# Fitting a minibinder to a mannose-specific IIB component

How can a small protein cover an oily patch that is bordered by charges? This site on the IIB component of a bacterial mannose-specific phosphotransferase system (PTS) poses that problem: a helix displays nonpolar side chains among glutamates, beside a loop bearing an arginine.

Target sequence: MFWVRVDNRLIHGQVVEAWVPFMDAKCIIVGNDELSRDEFQQEIMSLAIPRAVESAFLPIDALAADSRLKAPARESTLLLFSTCLDVRRAVEKGLSISILNIGNLHYSQGKRQVSPSVSIGPDDEACLRFLQDKGVELDFRCVPNDPVSVRFT

Starting minibinder, 63 residues: SLFMFMVNRVIEKAAKEGLFKEAETLAYYGAKYEYGDPGLDKEEAKREIDEMMRETVAKLKAQ

This is the structural model for those sequences.
């Protein structure tokens, strides 16, 4: 089993203190092309990861083939993306996602707020509609205790 | 940006682990990079901050 989250900051306090314990995650995978090629940035990102939690930083096109992201999954795994476009790219390459948590997307000019921590622009909206058309359920909680009632229309 | 997120991550960890001088130095130069004068050579500043981060991370790993 694996949980999928979009978060512009990837691994940070809300992820480590809320989502990792909530799902009893044993592994964190980050899908990000730039980060997958930069060992030092991976080392810095790993400073926030609990010692008992394994981590991997993979390019987007490697995600669908990773054994931890296939059923049956051996260990509870959290998959993180920094953007909605990267999630779409992974699904286009064969990654199967049932639920996508959109937890933190920063505001910038031209974006609309969907939840306290999530603002989306036209490109985000197109990616999210693509994912919905593929049967992906959207979850806009920032942390697990947030209400699930936010709707994307 | 991802670069500034990484800088802030190192600052936070350094402060938590008692490397206060390193955290303060990174915070100062990070702020200059992010909010400094338009004439700042951002690529050179980035390389200098990257070197500071590498030294700090090495100290964190030695603990």
């Amino acid at each position: 089993m694996f949980w999928v989250r979009v978060d512009n900051r990837l691994i940070h306090g809300q992820v480590v203190e809320a989502w990792v314990p909530f799902m009893d995650a044993k592994c964190i995978i980050v899908g990000n092309d730039e980060l997958s090629r930069d060992e030092f940035q991976q080392e810095i990102m790993s400073l926030a990861i609990p010692r008992a939690v394994e981590s991997a930083f993979l390019p987007i096109d490697a995600l669908a083939a990773d054994s931890r992201l296939k059923a049956p999954a051996r260990e509870s795994t959290l998959l993180l993306f920094s953007t909605c476009l990267d999630v779409r790219r992974a699904v286009e390459k064969g990654l199967s996602i049932s639920i996508l948590n959109i937890g933190n997307l920063h505001y910038s000019q031209g974006k609309r707020q969907v939840s306290p921590s999530v603002s989306i622009g036209p490109d985000d909206e197109a990616c999210l509609r693509f994912l919905q058309d593929k049967g992906v359920e959207l979850d806009f909680r920032c942390v697990p205790n947030d209400p699930v009632s936010v709707r994307f229309t | 940006s991802l670069f500034m997120f990484m800088v802030n991550r190192v600052i936070e960890k350094a402060a938590k682990e008692g490397l206060f001088k390193e955290a303060e130095t990174l915070a100062y130069y990070g702020a200059k990079y992010e909010y400094g004068d338009p004439g700042l050579d951002k690529e050179e500043a980035k390389r200098e901050i990257d070197e500071m981060m590498r030294e700090t991370v090495a100290k964190l790993k030695a603990q």

All structures and outcomes here are computed, and none has been measured. Mutations are always in the binder, and target residues are marked as such.

## Trial 1: L2Y

What does tyrosine do in place of leucine in the binder's N-terminal loop?

Prediction: L2Y is predicted to be neutral. Leucine only grazes target E34 and Q41, whereas tyrosine hydrogen-bonds to that glutamine. Binder F5 loses contact with target M45, perhaps offsetting the gain. The starting design remains the current lead.

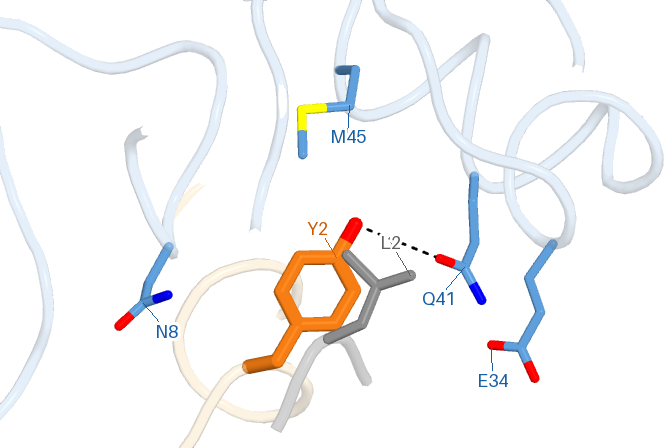
L2Y near target E34 and Q41, with the old side chain gray, the new one orange and target residues blue. Here and below, any dashes link polar atoms that lie close in one sampled model; some don't hold up in repeat predictions, and the text doesn't count them.

## Trial 2: R9K, V57R, K61F

What follows from R9K in helix 1, with V57R and K61F in helix 3?

Prediction: Predicted affinity is far lower, and the binder cannot be placed reliably. In the current lead, binder R9 hydrogen-bonds to the backbone of target I11, V57 rests against target F40 and E43, and K61 forms a salt bridge with that glutamate. Disturbing any of these could be responsible.

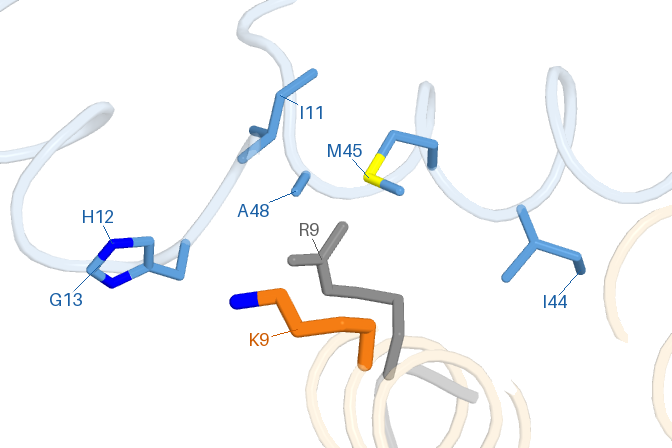
R9K beside target I11, I44 and A48.

## Trial 3: F5V

How does valine compare with phenylalanine at position 5 of helix 1?

Prediction: F5V is predicted to be strongly beneficial and becomes the current lead. Phenylalanine touches target R9 and M45, while valine keeps only the arginine contact. Binder R9 now reaches target M45, and binder L2 settles against target E34, suggesting that a smaller side chain lets its neighbors seat better.

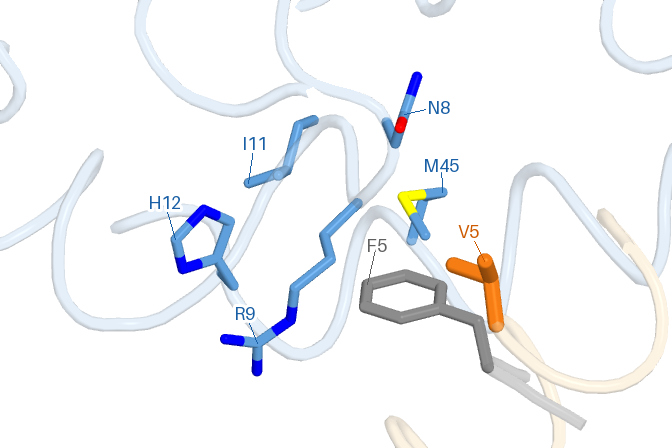
F5V with target R9, H12 and M45.

## Trial 4: M53L, V57H, K61N

What if helix 3 takes M53L, V57H and K61N together?

Prediction: The variant has much lower predicted affinity. L53 still meets target F40, and H57 still meets target F40 and E43. However, uncharged N61 loses the salt bridge to target E43, and binder R9 parts from target M45. The missing charge pair or the more polar histidine may account for the drop.

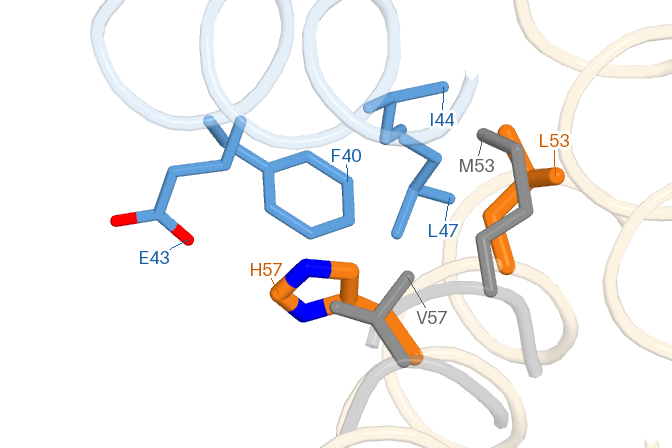
V57H and M53L near target F40, E43 and I44.

## Trial 5: L2A, R9E, D50A

How does the charge reversal R9E fare alongside L2A and, in helix 3, D50A?

Prediction: The set is predicted to be highly deleterious, leaving no dependable binding geometry. Binder R9 lies near target R9, so glutamate might seem complementary, but the position also touches nonpolar target I44 and M45, where burying a carboxylate could be costly. L2A also trims a side chain that meets target E34 and Q41. Binder D50 only skims target F40.

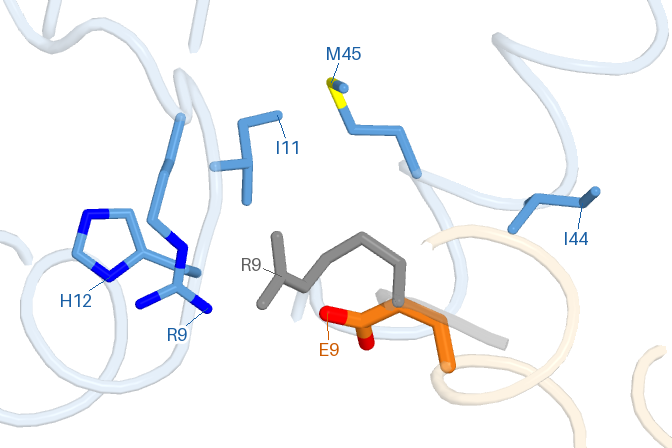
R9E among target R9, I44 and M45.

## Trial 6: L2V

What happens when the loop leucine alone is shortened to valine?

Prediction: With L2V, predicted affinity is far lower. Leucine spans target E34 and Q41, but valine retains only the glutamate contact. This position appears to need more reach than valine offers.

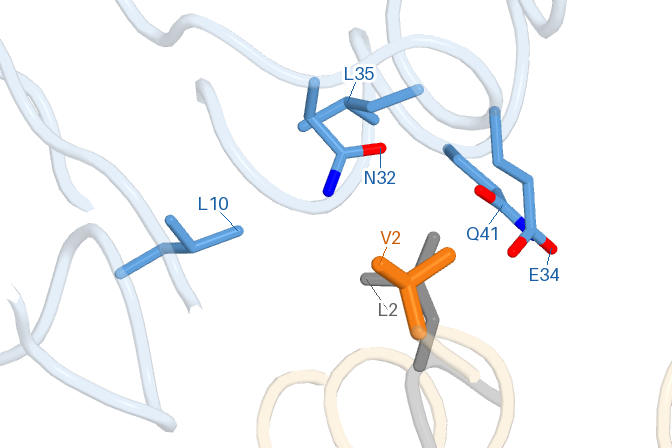
L2V near target E34, L35 and Q41.

## Trial 7: M6N, V10Y

How does helix 1 respond to M6N and V10Y?

Prediction: The pair is predicted to be severely deleterious, and the binder's placement becomes uncertain. In the current lead, M6 lies against target Q41, I44 and M45, and V10 adjoins the same isoleucine. Asparagine may be too polar here, tyrosine too bulky, or both.

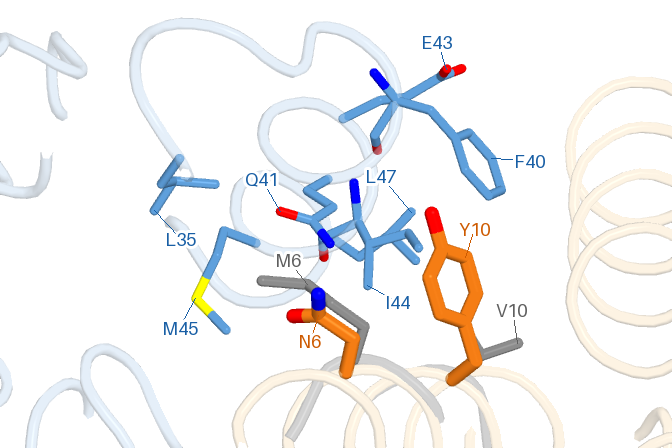
M6N and V10Y laid onto the earlier design's pose, near target Q41, I44 and M45.

## Trial 8: R9L, M53L

What comes of placing leucine at both positions 9 and 53?

Prediction: Predicted affinity is higher, and both mutations enter the current lead. L9 keeps the contacts with target I44 and M45, adds target A48, and removes a positive charge from beside target R9. L53 touches target F40 as methionine does. Less repulsion and better nonpolar coverage are plausible reasons, though neither mutation is tested alone.

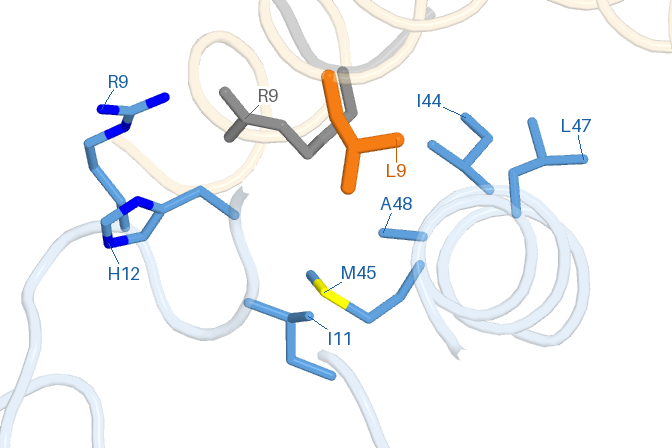
R9L with target R9, I44, M45 and A48.

## Trial 9: V5F, L9R, R54K

What if V5F and L9R restore two starting residues while helix 3 takes R54K?

Prediction: This combination has far lower predicted affinity, with no trustworthy bound arrangement. Bulk returns beside target R9, and charge returns beside target I44 and M45, while R54K alters a neighbor of target F40. Crowding and repulsion would fit earlier trials, but each mutation's share is unknown.

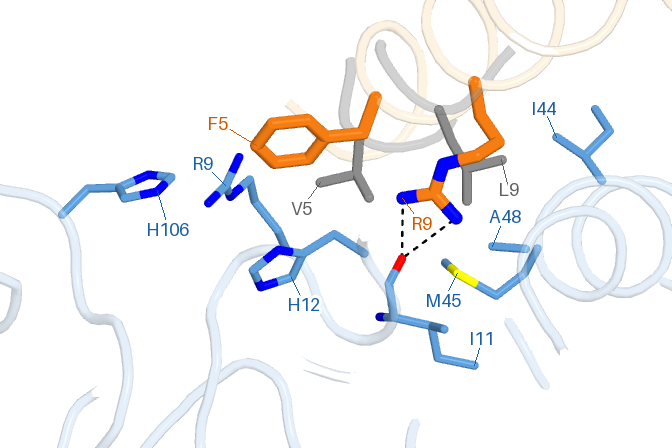
L9R and V5F near target R9, I44 and M45.

## Trial 10: R54V, L60I

Do R54V and L60I, both in helix 3, make a difference?

Prediction: Predicted affinity is essentially unchanged, and neither is kept. Valine takes over arginine's contact with target F40, suggesting that charge is dispensable there. I60 engages target L47 more fully than leucine does, and binder K61 joins it, without a net gain.

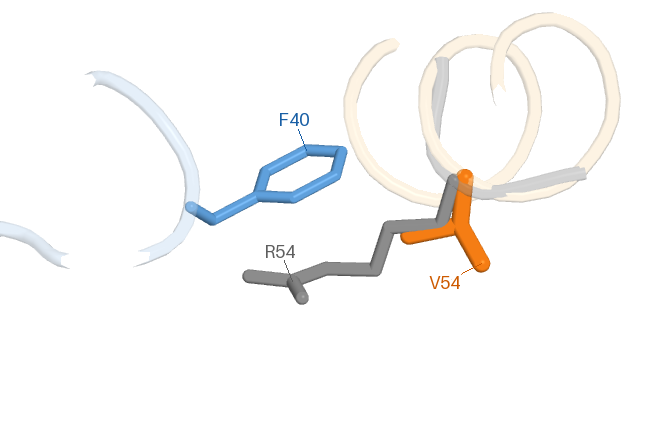
R54V beside target F40.

## Trial 11: L2A, D50N, L60Y

What is the effect of L2A combined with D50N and L60Y?

Prediction: Together they are predicted to be strongly deleterious. L2 now lies against target E34, L35 and Q41, whereas alanine merely brushes target N8. N50 has no stable contact, Y60 stays marginal at target L47, and binder V57 loses target E43. Given the L2V result, shortening position 2 is a likely contributor.

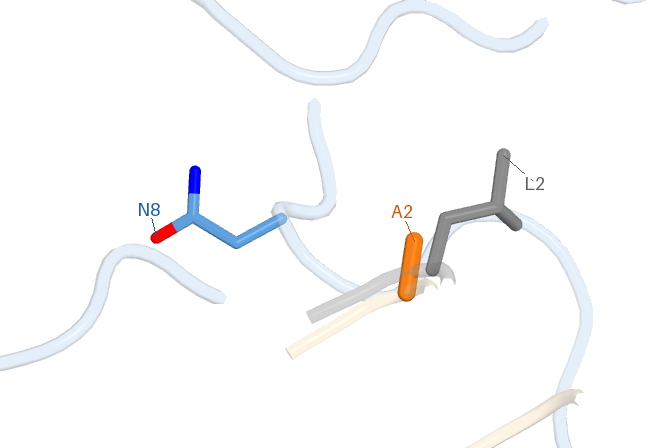
L2A near target N8, with the old binder laid onto the new pose.

## Trial 12: K13M, L40I, A45L

How do K13M in helix 1, L40I in a loop and A45L in helix 3 fare?

Prediction: The trio is predicted to be beneficial and joins the current lead. Lysine hardly reaches target L47, but flexible, nonpolar methionine covers target I44, L47 and A48. Binder E12 gains a hydrogen bond to the backbone of target G13, while V57 and K61 pick up target I44 and L47, respectively. Binder positions 40 and 45 make no lasting target contact, so M13 offers the simplest explanation, although indirect effects remain possible.

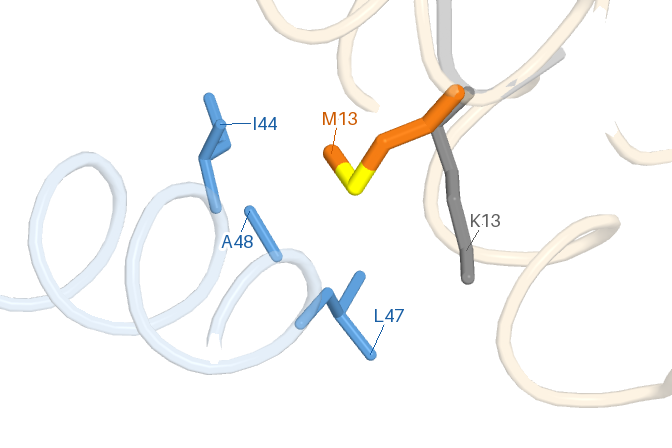
K13M with target I44, L47 and A48.

## Trial 13: M6N

What does M6N do on its own?

Prediction: Predicted affinity is lower. Asparagine still touches target Q41, I44 and M45 and adds a hydrogen bond to the glutamine, but binder E12 loses its salt bridge with target R9. The new bond probably cannot repay that loss and the cost of putting an amide against nonpolar side chains.

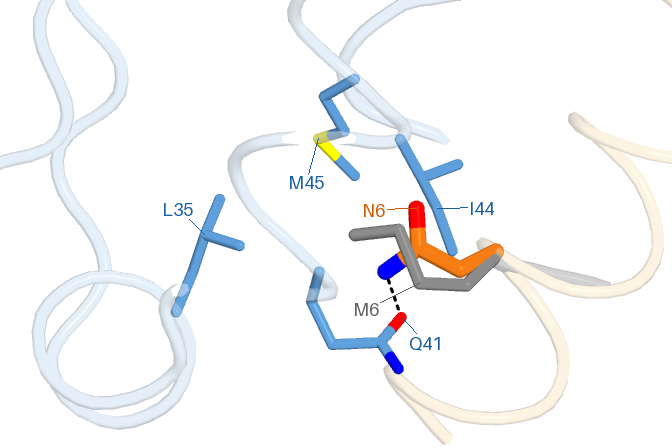
M6N among target Q41, I44 and M45.

## Trial 14: M13I

How does branched isoleucine compare with methionine at position 13?

Prediction: M13I is predicted to be neutral, so methionine stays. Isoleucine holds target L47 and A48 but misses target I44. Binder V57 trades target I44 for target L47, which K61 releases. Either nonpolar side chain seems to serve.

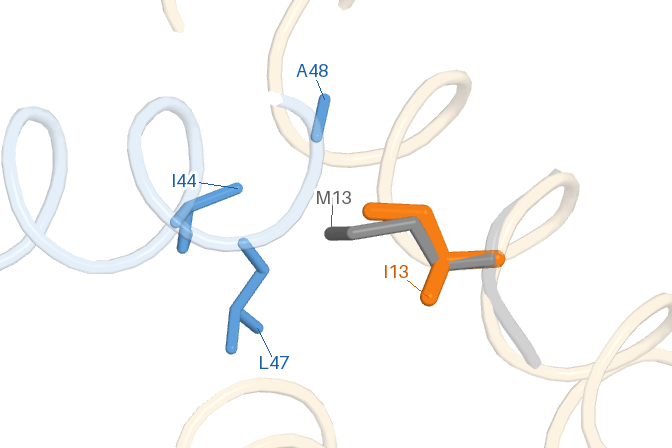
M13I beside target I44, L47 and A48.

## Trial 15: L2Y, E12N

What happens when L2Y is paired with E12N in helix 1?

Prediction: Predicted affinity stays about level, and the current lead stands. Tyrosine keeps target E34 and L35, exchanges target Q41 for L10, and hydrogen-bonds to target N32 and S82. N12 gives up the links to target R9 and G13, while binder L9 loses target A48 and M13 loses target I44. Gains and losses may cancel.

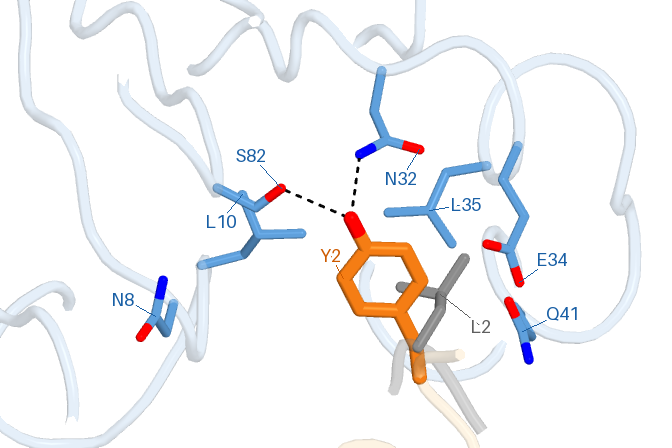
L2Y with target L10, N32, E34, L35 and S82.

## Trial 16: L2H, F3S, R54L

What results from L2H and F3S near the N-terminus, together with R54L?

Prediction: Much lower affinity is predicted. Histidine only grazes target E34, forfeiting leucine's contacts with target L35 and Q41. Serine loses phenylalanine's faint touch on target Q41. L54 still meets target F40, but binder V57 separates from target E43. Poor packing at position 2 may again contribute.

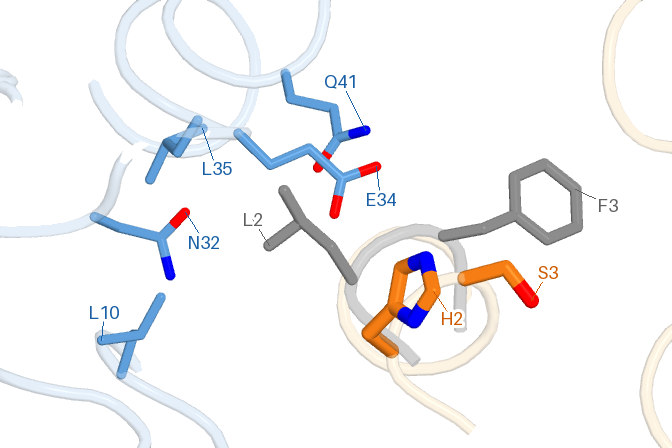
L2H and F3S near target E34, L35 and Q41.

## What does this target want from a binder?

The best design overall comes from trial 12. It carries F5V, R9L, K13M, L40I, A45L and M53L, with a confidently modelled interface and far higher predicted affinity than the start.

Final sequence: SLFMVMVNLVIEMAAKEGLFKEAETLAYYGAKYEYGDPGIDKEELKREIDEMLRETVAKLKAQ

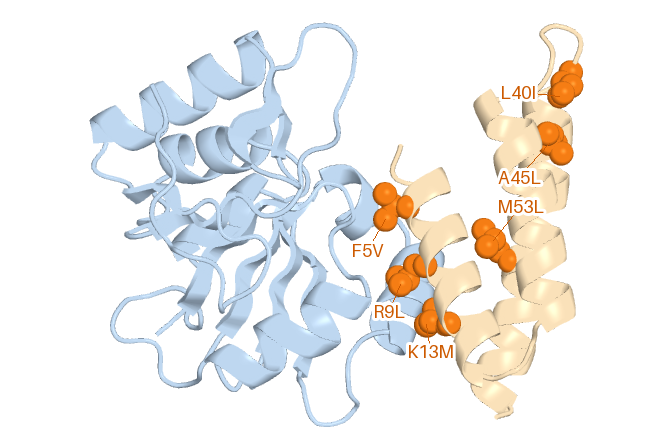
The whole final complex, with the target pale blue, the binder pale orange and side chains that differ from the start as orange spheres.

The predictions favor a nonpolar face on helix 1, where binder M6, L9, V10 and methionine or isoleucine at 13 cover target I44, M45, L47 and A48. They prefer compact valine at 5, and a side chain at 2 that fills the space by target E34 and L35, as leucine or tyrosine does.

On helix 3, binder L53, R54 and V57 gather around target F40, with valine apparently tolerated at 54. Around the rim, binder E12, K16 and K61 pair with oppositely charged target R9, E17 and E43, although no trial isolates these salt bridges.

The predictions argue against shortening position 2, aromatic bulk at 5 and a polar amide at 6. On weaker evidence, from combined mutations, they also disfavor charge at 9, large polar side chains at 10 or 57, and losing the lysine at 61.